Designing a minibinder against (2E)-enoyl-[ACP] glycyltransferase

The target is (2E)-enoyl-[ACP] glycyltransferase from Actinomycetes.

Target sequence: MPAPEEEHALRFGEDAELLDRVLRPYREHCKYLKSAVVTASTDPDTAPLTARCEFEIPESCYIDDTGHFNAVEFNICYNQMFYYVAAKAVLEKAAEPYAQWTMDDYWRRQLPNILITDFRSSFRRAMHGKRFYGEISFTRIHQRGSLLINDTRCRYWDDGTGDCRGEVKVVITDAPAVG

Starting binder: SDLAEEYGIDMQVEEEEDDDGYVEVDQRLSRDGIKSSMVFDVNEEDREAEAEGVIRLALQYFVQIIKAAERAQ

Predicted complex (target, then binder):
């Protein structure tokens, strides 16, 4: 019998160069994600990828500033977290099938092929302020033909009582064939 | 013009008050057997503007899905 299975988690430090490249399509005042620490795990009882993130939103994106983190901003922050974590997983070969991609494969697909297909958010307590934290967890990653399906959960919170959460399915189309 | 009409998208929108000053905006979208569900909590105080924003987001996401499906053809 082999020894009891150890937790196989790798924590990757912040990668400012990668973040800058991931966020390049965004206008400067819409670059909300400021830092992310990605953890990858091969433990079958643990999410393959998670990230702890920091955000700043200096001005509201769709309406006059209400002081509240709103549903549209929730979506923008989610996309930025997802992009960074997926890019980091490719760069570090951190989780299958992302480990089989090249970075060129990732850059070609970030904008046209990463699609949110299902989304649910819940604001448990209003978020205040322009600085807050987030977390994304890729709870399941599986590929069906050329479709790479990512089931994810996310959470945002602030230094006060702010708390909101989401469950999001992301399908990446034209995903490279897996061996 | 209306994005849903342009792409032939059947869109159902239901709004239901949640607790703590939020409204749940439930959007079910479909076309030719392709379906998605988008559920957003929006702040009641800004309901009209936020709901309009998330409805537009859901449509944009779905249009991307339709375009991807057409490219696979």
């Amino acid at each position: 019998m082999p020894a009891p299975e150890e937790e196989h988690a790798l924590r990757f430090g912040e990668d400012a160069e990668l973040l800058d490249r991931v966020l390049r399509p965004y206008r400067e005042h819409c670059k909300y994600l400021k830092s992310a620490v990605v953890t990858a795990s091969t433990d079958p009882d643990t999410a393959p990828l998670t990230a702890r993130c920091e955000f700043e939103i200096p001005e509201s994106c769709y309406i006059d500033d209400t002081g509240h983190f709103n549903a549209v901003e929730f979506n923008i922050c989610y996309n930025q977290m997802f992009y960074y974590v997926a890019a980091k997983a490719v760069l570090e070969k951190a989780a299958e099938p992302y480990a089989q991609w090249t970075m060129d494969d990732y850059w070609r697909r970030q904008l046209p092929n990463i699609l949110i297909t299902d989304f649910r958010s819940s604001f448990r307590r209003a978020m205040h302020g322009k600085r807050f934290y987030g977390e994304i967890s890729f709870t399941r990653i599986h590929q069906r033909g050329s479709l790479l399906i990512n089931d994810t959960r996310c959470r945002y919170w602030d230094d006060g009582t702010g708390d909101c959460r989401g469950e999001v399915k992301v399908v990446i189309t034209d995903a490279p064939a897996v061996g | 013009s209306d994005l849903a009409e342009e792409y032939g998208i059947d869109m159902q929108v239901e709004e239901e008050e949640d607790d703590d000053g939020y409204v749940e905006v439930d959007q079910r979208l479909s076309r030719d057997g392709i379906k998605s569900s988008m559920v957003f909590d929006v702040n009641e105080e800004d309901r009209e503007a936020e709901a309009e924003g998330v409805i537009r987001l859901a449509l944009q996401y779905f249009v991307q899905i339709i375009k991807a499906a057409e490219r696979a053809q």

All structures and effects on binding described here are computer predictions, not laboratory measurements.

1. What does E24P/S37R/D41P/Y61E do to the starting binder? The mutant ranks far worse and cannot be placed reliably on the target, so the start remains the working design. Originally, binder E24 forms a salt bridge with target R120, binder S37 and D41 hydrogen-bond along the target's F119–F123 strand, and the binder's helical Y61 bonds to target N75 and N79. Prolines plausibly disrupt the binder's strands, but no single change can be blamed.

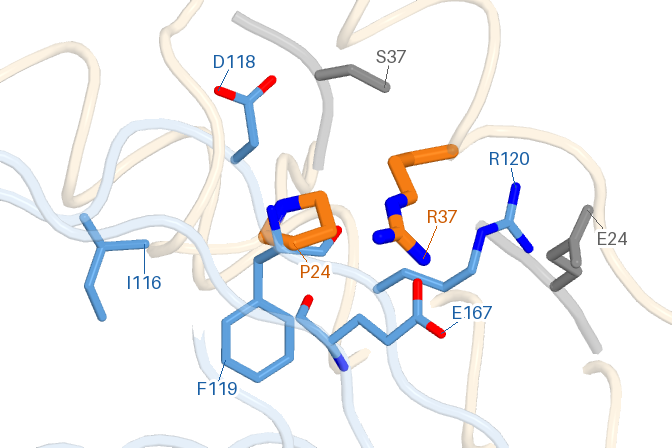
S37R and E24P are laid onto the starting pose near target D118, F119 and R120, with old side chains gray, new ones orange and target residues blue. Here and below, any dashes link polar atoms that lie close in one sampled model; the text goes by what most predictions agree on, which may be fewer bonds.

2. How does Y22D/D41Y/N43Y/V54Y fare? It is predicted to bind far more weakly, with no dependable pose. In the working design, strand residues Y22 and D41 rest against target F123, binder N43 grazes target H68, and helix residue V54 meets target A71. The new tyrosines may crowd the interface while Y22D removes a useful ring.

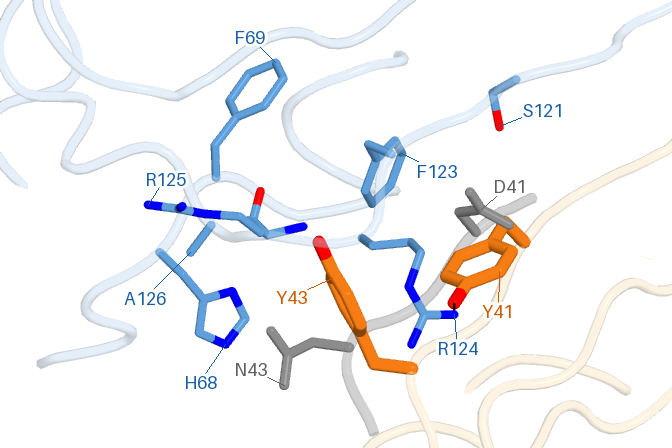
D41Y and N43Y are shown near target H68, S121 and F123.

3. What follows from V39Q, in the binder's third strand? The modelled interface deteriorates. Glutamine keeps valine's backbone bonds with target F119 and S121 and its packing against R120, and even adds a bond to the S121 backbone. These contacts do not explain the decline, though valine's preference for strands may matter.

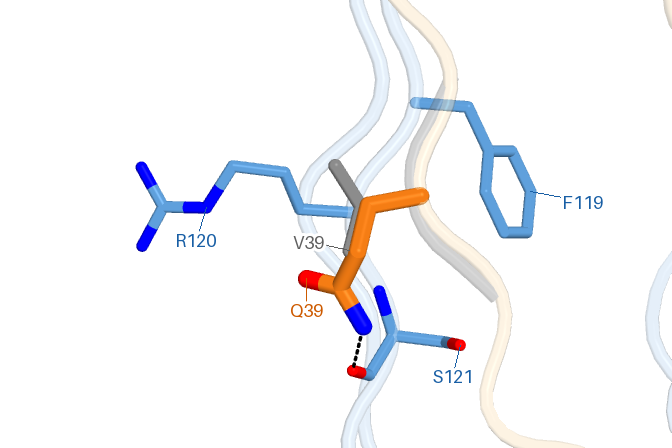
V39Q is shown beside target F119, R120 and S121.

4. Where does M38V/V39F/N43E/L57R rank? It ranks worse. Binder M38 lies across target I116 through F119, whereas the shorter valine reaches only F119. On the binder's helix, R57 gives up leucine's packing against target V72 and N75. Binder F39 preserves the strand pairing, but E43 loses the light touch on target H68. New salt bridges from binder D18 and E24 to target R124 apparently fail to make up for the losses.

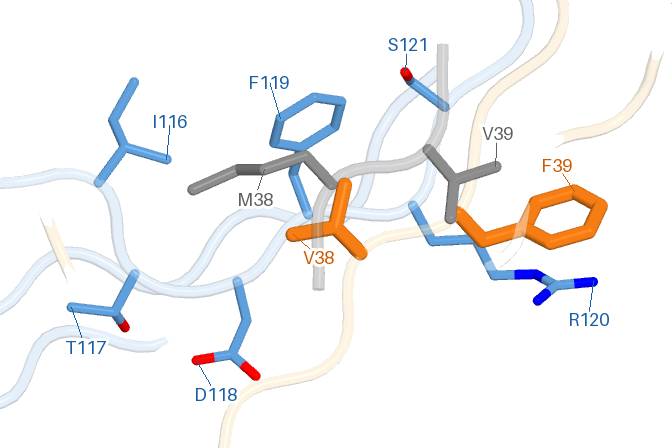
V39F and M38V are shown along target I116 through S121.

5. Does N43S, in the third strand, make a difference? Yes, the mutant is predicted to bind more weakly. Serine, like asparagine, only brushes target H68. Elsewhere, binder V54 gains target V72, but binder F40 loses target N75 and binder R71 loses its bond to target P112, so the cost may be indirect.

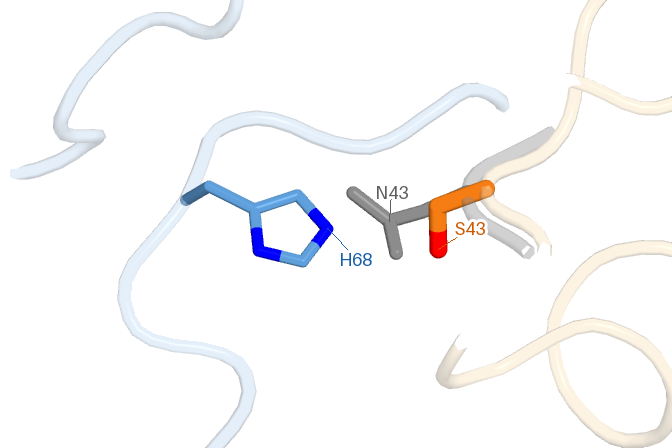
N43S is shown next to target H68.

6. What happens when Y61H exchanges one ring for another? The modelled interface deteriorates. Histidine still lies against target I116 and bonds to N75, but tyrosine's bond to target N79 disappears, as does binder F40's contact with N75. The shorter side chain probably cannot span both asparagines.

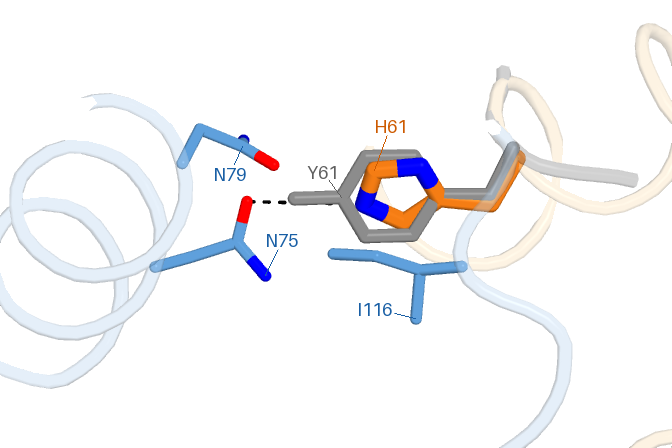
Y61H is shown with target N75, N79 and I116.

7. How does the binder respond to Y22V/M38V/V39W/D46Y? It ranks far worse, and its position on the target becomes uncertain. Beforehand, binder Y22 meets target F123, M38 covers target I116 through F119, V39 leans on target R120, and loop residue D46 touches target T66. Trimming the first two and enlarging the others may spoil the fit, though their effects cannot be separated.

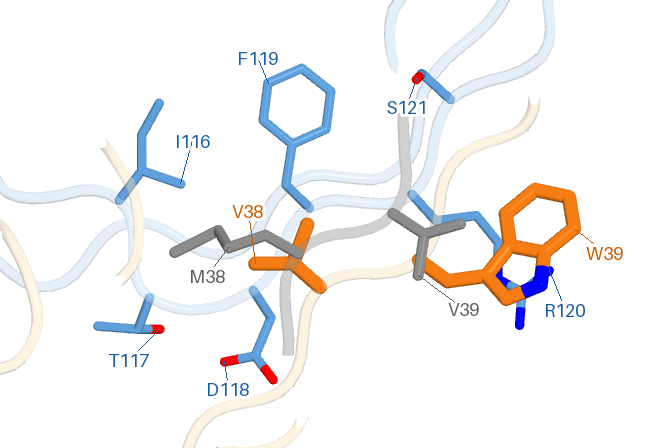
V39W and M38V are shown against target I116 through S121.

8. What comes of Y22R, in the binder's second strand? Predicted binding is weaker. Arginine still contacts target F123, so no lost partner accounts for the result. An aromatic ring may simply suit that phenylalanine better than a flexible, charged chain does.

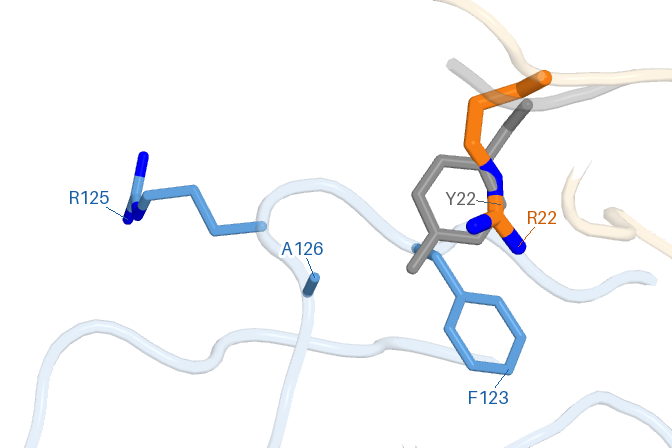
Y22R is shown near target F123, R125 and A126.

9. What if N43Q lengthens the amide side chain? The mutant ranks worse, and the starting binder is still the working design. Glutamine skims target H68 just as asparagine does, so the contacts offer no explanation.

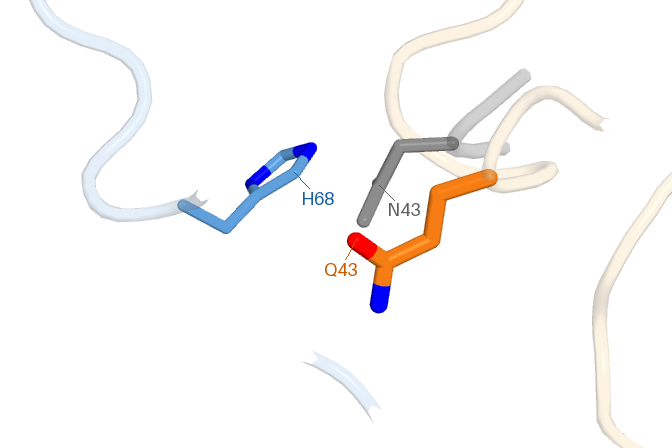
N43Q is shown beside target H68.

10. What does S37R do on its own? The modelled interface improves greatly, and this mutant becomes the working design. This third-strand position keeps its backbone pairing with target F119, and its backbone now also bonds to target D118. Arginine's positive charge may suit the acidic D118, although no salt bridge appears and target R120 brings a like charge close. The first mutant also contained S37R, which shows how a group of changes can hide a helpful one.

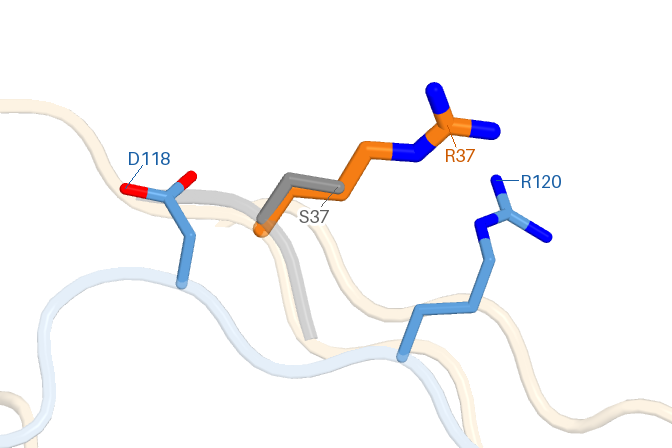
S37R is shown with target D118 and R120.

11. With R37 in place, how does D20N/M38F/V39I/D41A compare? It is predicted to bind more tightly, and all four changes join the working design. In a binder loop, N20 bonds to the backbone of target F123 and lies against R124, where aspartate had no lasting contact. Binder F38 and I39 keep their predecessors' partners, while A41 loses aspartate's bond to target F123 but retains its packing and its backbone bond to target S121. Elsewhere, binder S36 and D46 gain bonds to target T117 and T66, respectively. The extra bonds and fuller hydrophobic side chains may both help, but no change is tested alone.

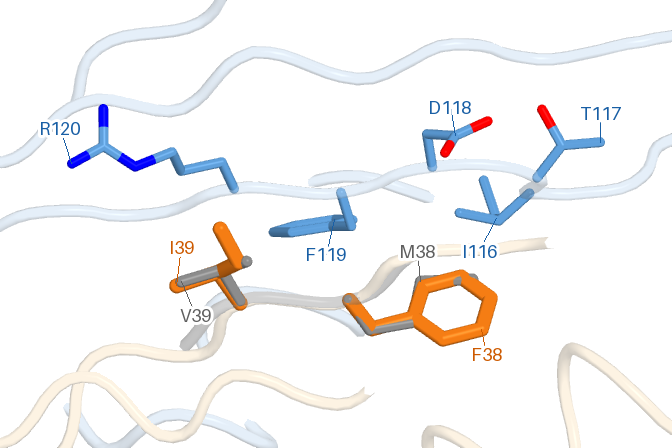
M38F and V39I are shown along target I116 through R120.

12. What is the effect of D46A, in a binder loop? The ranking is about the same, and the working design keeps D46. Alanine gives up hydrogen bonds to target T66 and H68 but still rests on T66. Binder E45 picks up a bond to H68, which may compensate.

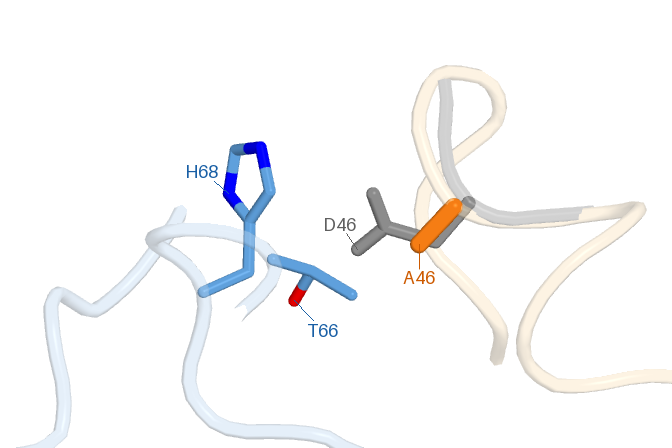
D46A is shown near target T66 and H68.

13. Where does Y22G/D46V/E50M/A68L lead? The mutant ranks far worse, and no trustworthy complex emerges. In the working design, Y22 lies against target F123 and A126, and D46 bonds to target T66 and H68. Along the binder's helix, E50 meets target N70 and bonds to the A71 backbone, while A68 touches target L115. Glycine removes a ring and may loosen the strand, and methionine cannot replace glutamate's hydrogen bond, but either explanation is tentative.

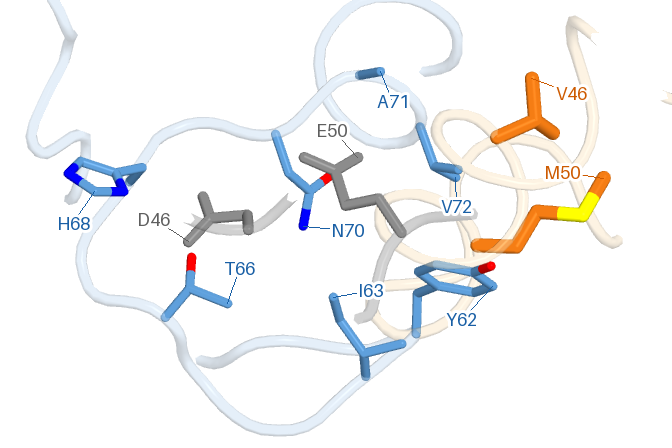
E50M and D46V are laid onto the working design's pose near target T66, H68, N70 and A71.

14. How about Y22H/R37K/N43L/E50I? The modelled interface deteriorates sharply. Binder H22 hardly reaches target F123, K37 lacks the backbone bond to target D118, and I50 loses the bond to target A71. Packing does spread, with binder L43 adding target F123 and A126, and I50 adding target Y62, I63 and V72. This suggests that broader hydrophobic contact need not repay lost hydrogen bonds and ring packing.

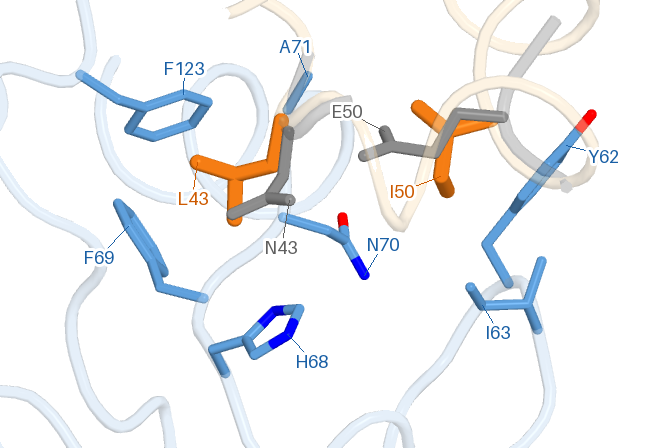
E50I and N43L are shown among target Y62, I63, H68, N70 and F123.

15. What does the larger ring of Y61W bring? The mutant is predicted to bind far more weakly and is not kept. Tryptophan still sits against target N75 and I116 but bonds to neither N75 nor N79. Together with Y61H, this points to tyrosine's hydroxyl as the feature that suits these polar residues.

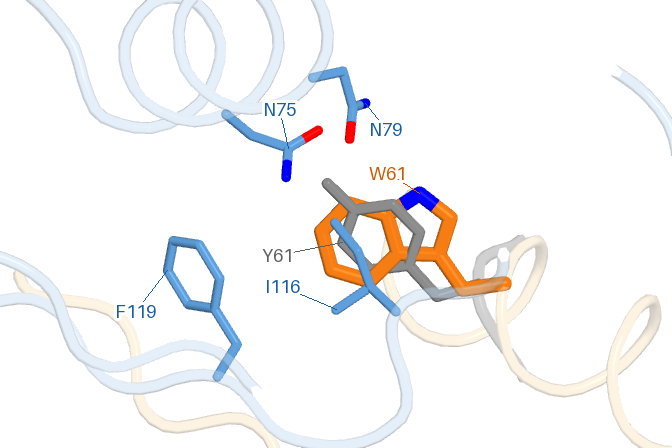
Y61W is shown with target N75, N79, I116 and F119.

The best design overall carries D20N/S37R/M38F/V39I/D41A. It ranks far better than the start, and its interface is predicted with confidence.

Final binder: SDLAEEYGIDMQVEEEEDDNGYVEVDQRLSRDGIKSRFIFAVNEEDREAEAEGVIRLALQYFVQIIKAAERAQ

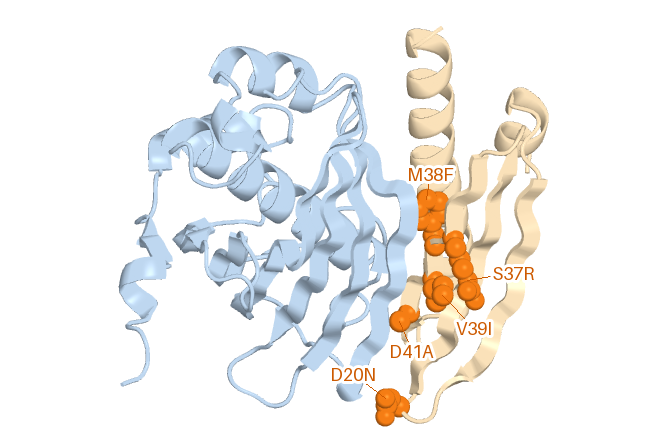
The final complex is shown with the target pale blue, the binder pale orange and the side chains that differ from the start as orange spheres.

The predictions favor a binder whose strand at positions 37–41 pairs with the target's D118–F123 strand. Arginine at binder 37 is the only change shown to help by itself. Beside it, the best design has a large hydrophobic residue at 38, a branched hydrophobic one at 39 and alanine at 41. Tyrosine is preferred at binder 61, bridging target N75 and N79, and at binder 22, against target F123. Binder N20, E24, E50 and L57 add supporting contacts, though they are tested only in groups, and position 46 tolerates alanine.

The predictions discourage histidine or tryptophan at binder 61, arginine at 22, glutamine at 39, and serine or glutamine in place of N43. They also disfavor combinations that put prolines in the strands, shrink position 38, or trade hydrogen bonds for hydrophobic bulk.